The target was the immunity protein Imm1, from Gammaproteobacteria.

Target sequence: MNTILGGYILDADSVRQQLPAVFDPNYSTIMNVLSSLKEANGVIGLRCQPEPEAGPYELMLYSDDGNFLLMLNEFDEDGDSSVRSINKSGSDSSLISILGDLYSAKSITRDFQLVCSIFKAFAATGNVSELLMN

Starting minibinder: NELPPPPPGEYIDRKIPPLTPEQRARLLEVFAEMRERGIQARLLKLPDGGYFVQTTDPDFTREDALAVAAQ

Structure prediction before any mutation:
């Protein structure tokens, strides 16, 4: 499976600093690039290249103030796109702002090691466990 | 026959609220016109029922997407 890694970091003035695109990154490269968002706001994604006709095709990380939002983008059988996200059990209905938009706290983690594990799973298999992201 | 997608992070992402089927259809029609002009645009359904608009056009705003849907 071939992939492309890209993203951007927001600097102190909230200006996007684009990261160079990396074709077929190894795990070390993926983890090093992800570490840039451990303490910074921005976006990193890993996309299948070519994109499959159906199923998961892109994993995105949106980082804001130590809150991590993961989106697993996928095609359905009709070719339409939808998103799976982390879905924590419980009754927490609070909203968290990520890069200017509001999301359920159930979809957000502060656990950077979990973020790394999810990217490793996607890089290895082209998917993530439906127990984690649904 | 298809435009290759840009690298991750080169899209401009806009979150918008849920759309009726008619509103969604109008927006997708505009996206088809944008693609004819070489501009990529995608609509992704979010778990909360809202949508992400992903486009390579930095001038296509959330307000533009909402205005199209409301026509």

All structures and binding changes described here were predicted by computation, and none was measured.

## Variant 1: position 45

When K to E at position 45 was applied to the binder, predicted binding stayed flat. Both residues made backbone-to-backbone hydrogen bonds with the target's S81 and V83 and rested against S82. This strand pairing depended on the main chain, which probably explained why reversing the charge mattered so little. The starting sequence remained the working design.

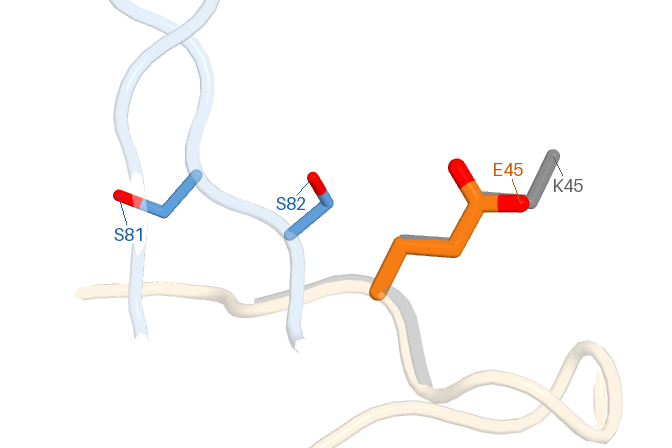
K to E at position 45 beside the target's S81 and S82, with the old side chain gray, the new one orange and target residues blue. Here and below, any dashes link polar atoms that lie close in one sampled model; only those that persist from model to model count as bonds in the text.

## Variant 2: positions 43, 44 and 45

For L to P at position 43, L to K at position 44 and K to R at position 45, the computed verdict was strongly unfavorable. R45 gained a salt bridge to the target's D76, but the binder's R24 lost one to D80, and its D13 lost a hydrogen bond to Y62. Proline may have strained the strand, or K44 may have put a charge where leucine had fitted against the target's V83. The mutations were discarded, their separate effects unknown.

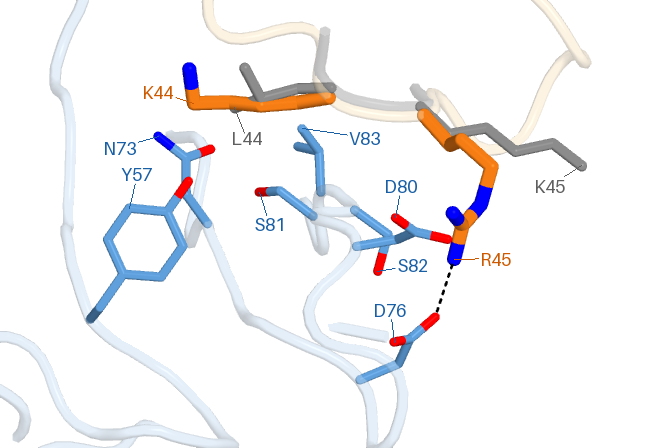
L to K at position 44 and K to R at position 45, with the target's N73, D76, S81 and V83.

## Variant 3: position 8

With P to K at position 8, predicted affinity fell. This loop proline had lain against the target's G6, G45, R47 and M60 and formed a backbone hydrogen bond with G7. Lysine only grazed R47, and the binder's neighboring P7 left the target's I4 and A21. A compact, rigid ring seemed to suit this glycine-rich surface better than a long, charged chain, and P8 stayed.

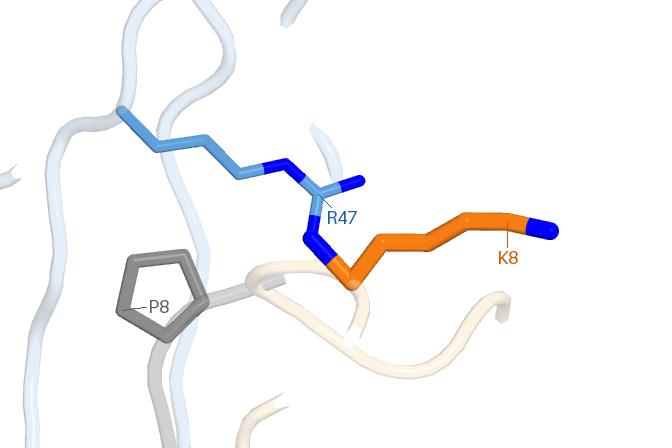
P to K at position 8 near the target's R47, with the old binder laid onto the new pose.

## Variant 4: positions 2, 11 and 41

For E to R at position 2, Y to R at position 11 and A to V at position 41, the model expected binding to rise. Y11 had hardly reached the target's R16, whereas R11 hydrogen-bonded to it through the backbone and formed a salt bridge with the target's E58. Positions 2 and 41 had no stable target contact before or after. The new charge pair was a plausible cause, though it was never tested alone. All three mutations entered the working design.

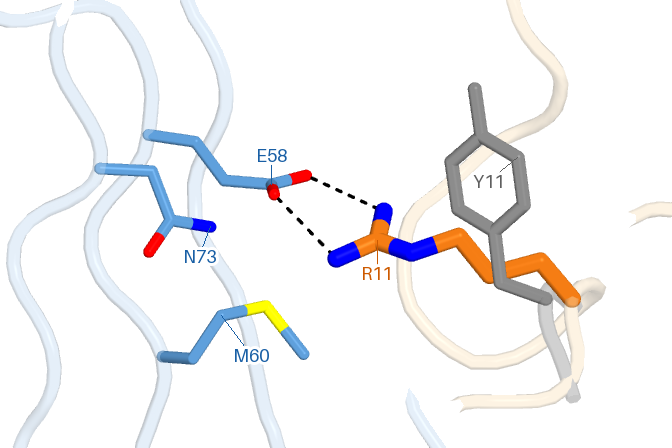
Y to R at position 11, with the target's E58, M60 and N73.

## Variant 5: position 15

Applying K to V at position 15 sent predicted binding sharply down. Valine still touched the target's D101 and Y103 but lacked lysine's hydrogen bond to the backbone of L102. The binder's F52 also lost contact with Y103. The site apparently needed a long side chain with a donor at its tip, so K15 was retained.

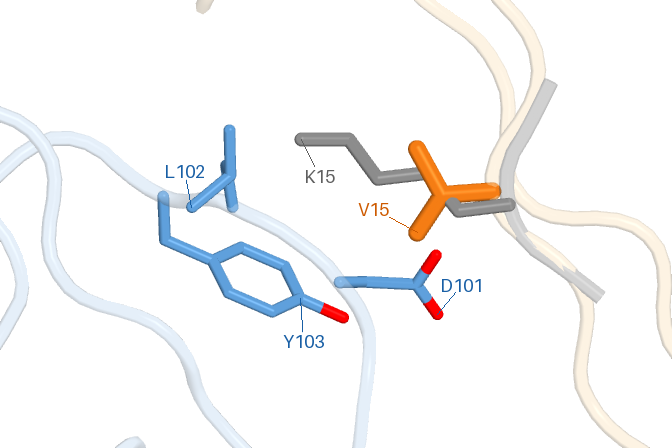
K to V at position 15, with the target's D101, L102 and Y103.

## Variant 6: position 14

The computed verdict on R to F at position 14 was favorable. Arginine had made no lasting target contact, and phenylalanine merely brushed the target's D101. Next door, however, the binder's K15 gained a backbone hydrogen bond to D101, so the benefit may have come from settling this strand. The binder's F52 again lost the target's Y103, suggesting that this contact was dispensable. F14 joined the working design.

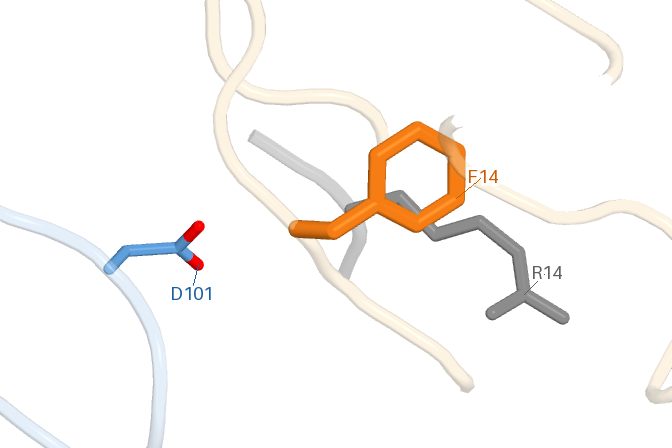
R to F at position 14, near the target's D101.

## Variant 7: position 42

Putting R to F at position 42 into the binder lowered predicted affinity. Arginine had formed a salt bridge with the target's E51, hydrogen-bonded to Y57 and lain against Y57, F75 and S81. Despite those aromatic neighbors, phenylalanine found no stable partner, and the binder's P5 and P7 lost contacts too. Nothing replaced the charge pair with E51, which may have contributed. R42 stayed.

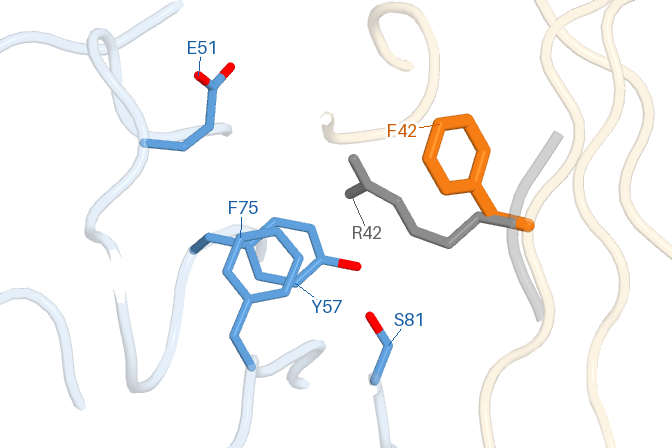
R to F at position 42, with the target's E51, Y57, F75 and S81.

## Variant 8: position 46

For L to Q at position 46, the model expected binding to hold. Glutamine sat against the target's M71 and V83 just as leucine had. A flexible side chain of similar size seemed sufficient here, even with a polar end. The working design kept L46.

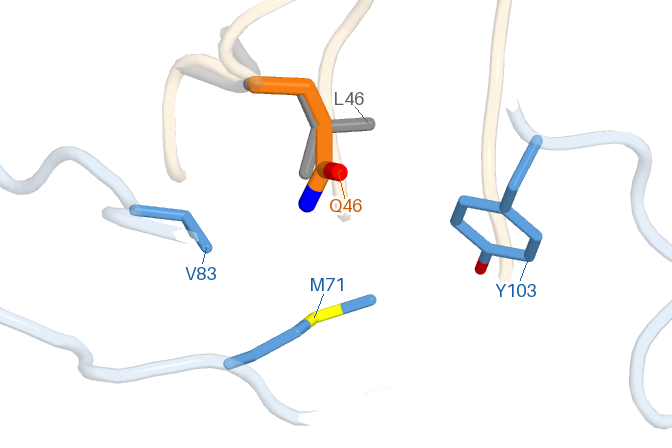
L to Q at position 46, with the target's M71, V83 and Y103.

## Variant 9: positions 43, 52 and 62

When L to V at position 43, F to Y at position 52 and R to Q at position 62 were applied, predicted binding dropped steeply. Position 43 remained marginal, and Y52 added a hydrogen bond to the target's Y62 while still touching M71. At binder position 62, a salt bridge to the target's D101 became a neutral hydrogen bond. The lost charge was one possible cause, but the contacts did not clearly explain so large a drop. None of the mutations was kept.

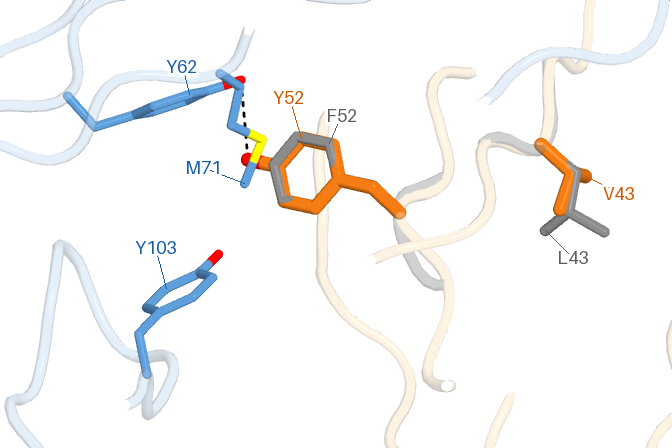
F to Y at position 52 and L to V at position 43, with the target's Y62, M71 and Y103.

## Variant 10: position 42

For R to E at position 42, the computed verdict was neutral. Glutamate gave up arginine's interactions with the target's E51, Y57 and F75, but the binder's R2 moved in to form a salt bridge with E51 and lie against F75. That replacement, absent with F42, may explain the different outcomes. The working design was unchanged.

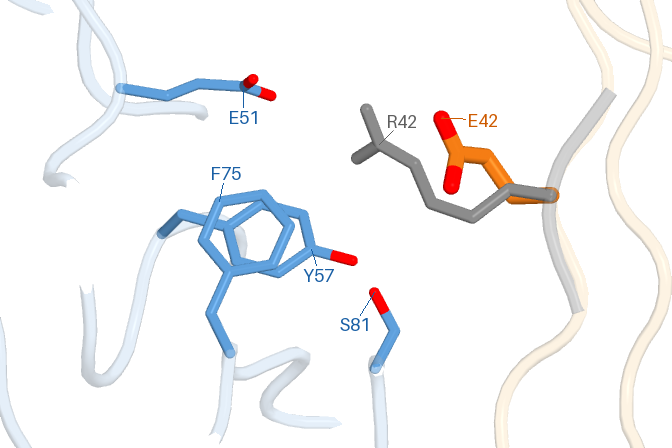
R to E at position 42, with the target's E51, Y57, F75 and S81.

## Variant 11: positions 6, 8 and 44

With P to S at position 6, P to G at position 8 and L to A at position 44, predicted affinity fell. Position 6 stayed peripheral. G8 lost proline's broad contact with the target and its hydrogen bond to G7, although the binder's P7 shifted onto the target's G45 and R47. A44 reached the target's S81 but no longer N73 or V83. Lost packing and a floppier loop could both have contributed, and the variant was set aside.

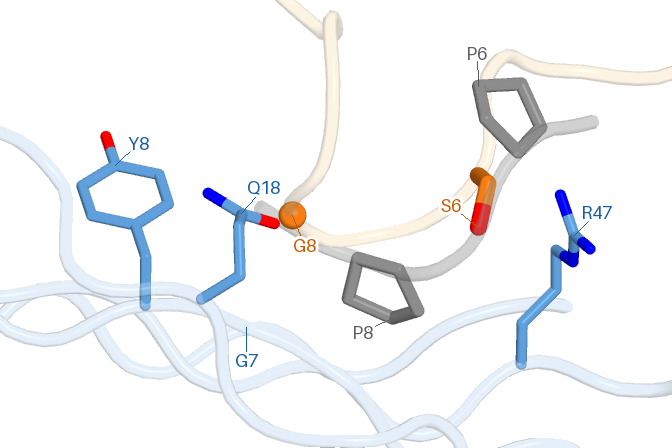
P to G at position 8 and P to S at position 6, with the target's G7, Y8, Q18 and R47 and the old binder laid onto the new pose.

## Variant 12: positions 10, 45 and 46

For E to M at position 10, K to M at position 45 and L to H at position 46, the model expected binding to fall. M10 made closer contact with the target's Q18, and M45 preserved the strand pairing. H46 kept the target's V83 but traded M71 for Y103. Since the tolerated glutamine had kept M71, this shift was a reasonable suspect, though not an isolated one. The mutations were dropped.

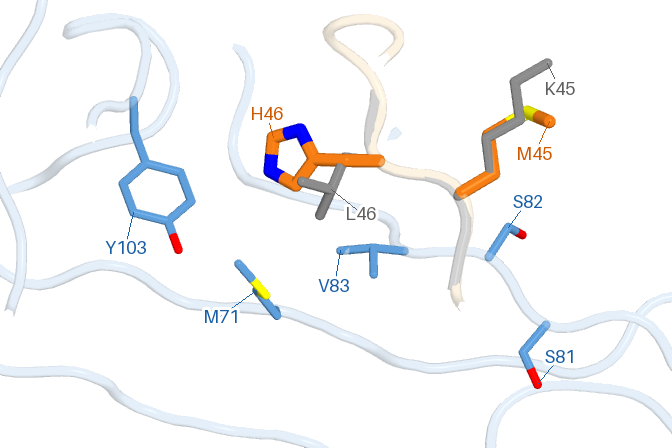
K to M at position 45 and L to H at position 46, with the target's M71, S82, V83 and Y103.

## Variant 13: positions 8, 11 and 44

Applying P to A at position 8, R to F at position 11 and L to F at position 44 drove predicted binding far down. A8 kept the hydrogen bond to the target's G7 but no longer reached I4, L46 or R47. F11 touched the target's M60 but gave up the salt bridge to E58, while F44 had the same partners as leucine. The losses at positions 8 and 11 fitted earlier results, though their shares could not be separated. Nothing was carried forward.

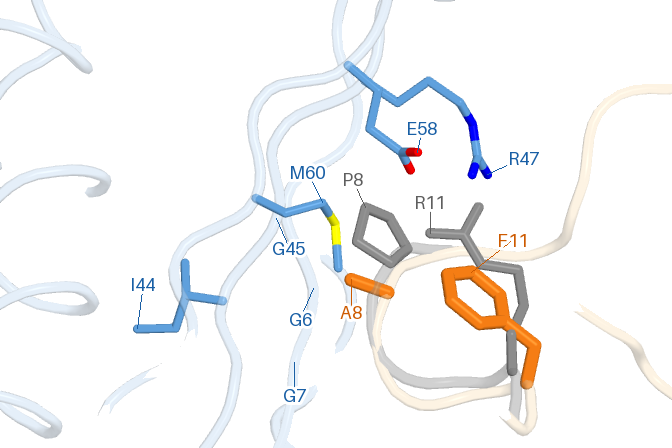
P to A at position 8 and R to F at position 11, with the target's G6, G45, R47, E58 and M60.

## Variant 14: positions 4, 44 and 45

The computed verdict on P to Q at position 4, L to H at position 44 and K to L at position 45 was neutral. Position 4 only skimmed the target's Q49, and L45 maintained the strand pairing. H44 kept leucine's partners and added hydrogen bonds to the target's Y57 and S81, but the binder's R42 let go of Y57. Gains and losses may have canceled, and the working design stood.

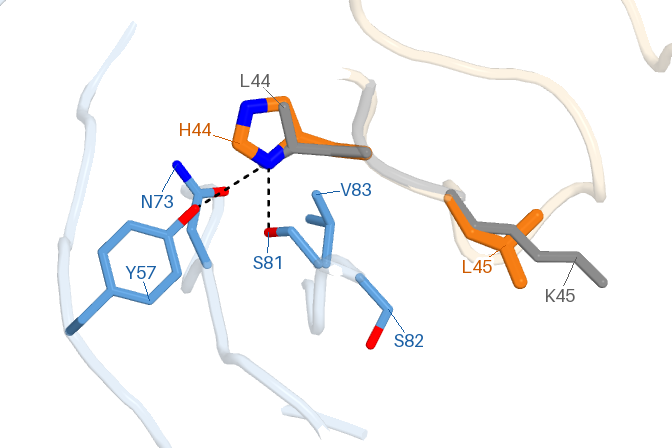
L to H at position 44 and K to L at position 45, with the target's Y57, N73, S81 and V83.

## Variant 15: positions 5, 7 and 12

Putting P to E at position 5, P to E at position 7 and I to M at position 12 into the binder reduced predicted affinity. E5 lost the backbone hydrogen bond to the target's R47 and brought a negative charge near E51. E7 left the target's I4, and the binder's P8 lost its hydrogen bond to G7. Repulsion and a looser loop probably outweighed M12's closer contact with the target's R16. The variant was not adopted.

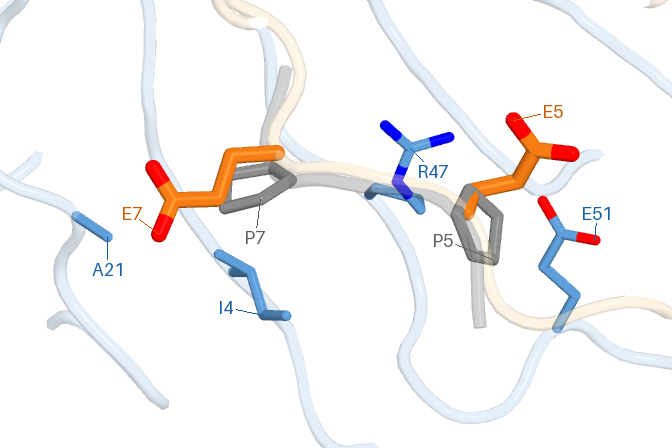
P to E at positions 5 and 7, with the target's I4, A21, R47 and E51.

## Variant 16: positions 7, 10 and 52

For P to A at position 7, E to S at position 10 and F to K at position 52, the model expected binding to hold. A7 kept the target's I4 but not A21, and position 10 stayed at the fringe. K52 left the target's Y62, still lay against M71 and hydrogen-bonded to Y103. Its hydrocarbon stem seemed able to stand in partly for the ring. The working design did not change.

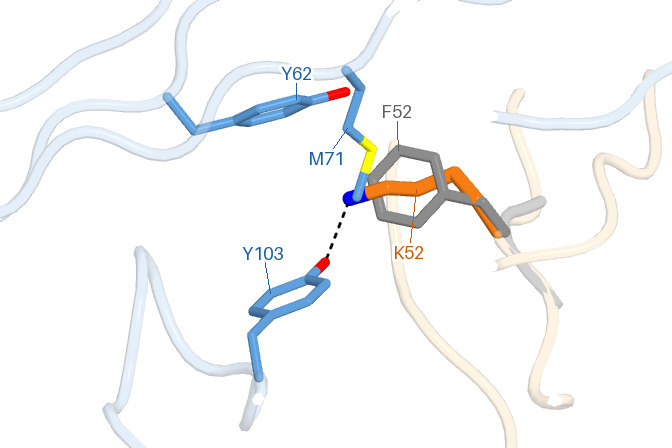
F to K at position 52, with the target's Y62, M71 and Y103.

## Variant 17: positions 14, 52 and 62

When F to L at position 14, F to K at position 52 and R to K at position 62 were applied, predicted binding stayed level. L14 had no stable target contact, and the binder's K15 lost its backbone hydrogen bond to the target's D101, casting doubt on that bond as the source of the earlier gain. K52 again touched the target's M71, and K62 preserved the salt bridge to D101, suggesting that either positive residue could serve. None was taken up.

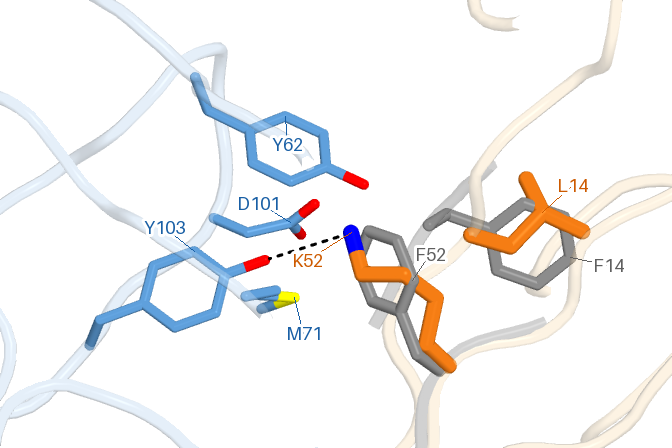
F to K at position 52 and F to L at position 14, with the target's Y62, M71, D101 and Y103.

## Variant 18: position 13

For D to E at position 13, the computed verdict was neutral. Both acids hydrogen-bonded to the target's Y62 and rested against it, so the extra length seemed to be accommodated without benefit. D13 stayed.

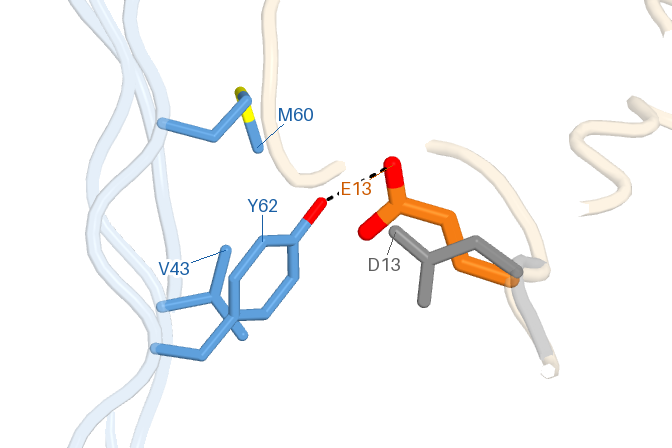
D to E at position 13, with the target's V43, M60 and Y62.

## What the predictions favored

The best design was variant 6, predicted to bind better than the start. It carried E to R at position 2, Y to R at position 11, R to F at position 14 and A to V at position 41.

Final sequence: NRLPPPPPGERIDFKIPPLTPEQRARLLEVFAEMRERGIQVRLLKLPDGGYFVQTTDPDFTREDALAVAAQ

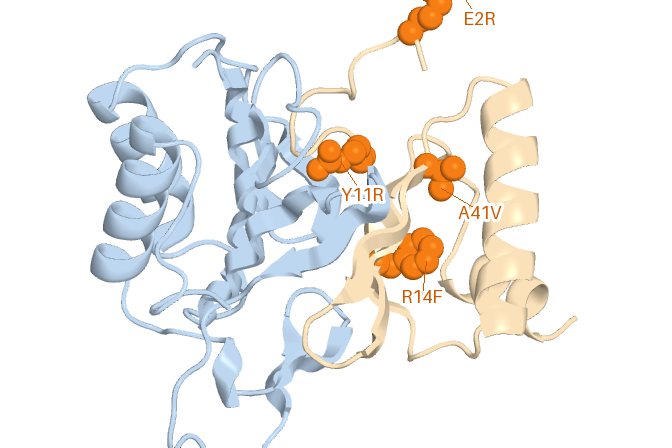
The final complex, with the target pale blue, the binder pale orange and side chains that differ from the start as orange spheres.

The clearest predicted preferences were for lysine at binder position 15, reaching the backbone of the target's L102, and proline at position 8, covering the surface around the target's G6, G45 and M60. On evidence from combined mutations, the predictions also favored arginine at 11 for the target's E58 and a positive residue at 62 for D101. The target's E51 appeared to want an arginine, supplied from binder position 42 or 2. Phenylalanine at 14 helped for uncertain reasons, and either acid at 13 served the target's Y62.

Binder positions 44 to 46 held the strand against the target's S81 to V83. Position 45 tolerated varied side chains, while medium-sized ones fitted on either side: leucine or histidine at 44, and leucine or glutamine at 46. Position 52 accepted phenylalanine or lysine against the target's M71.

The predictions argued against valine at 15, lysine at 8 and phenylalanine at 42. Less certainly, they disfavored proline at 43, glutamate at 5 and 7, smaller residues at 8, and removing the positive charge at 11 or 62.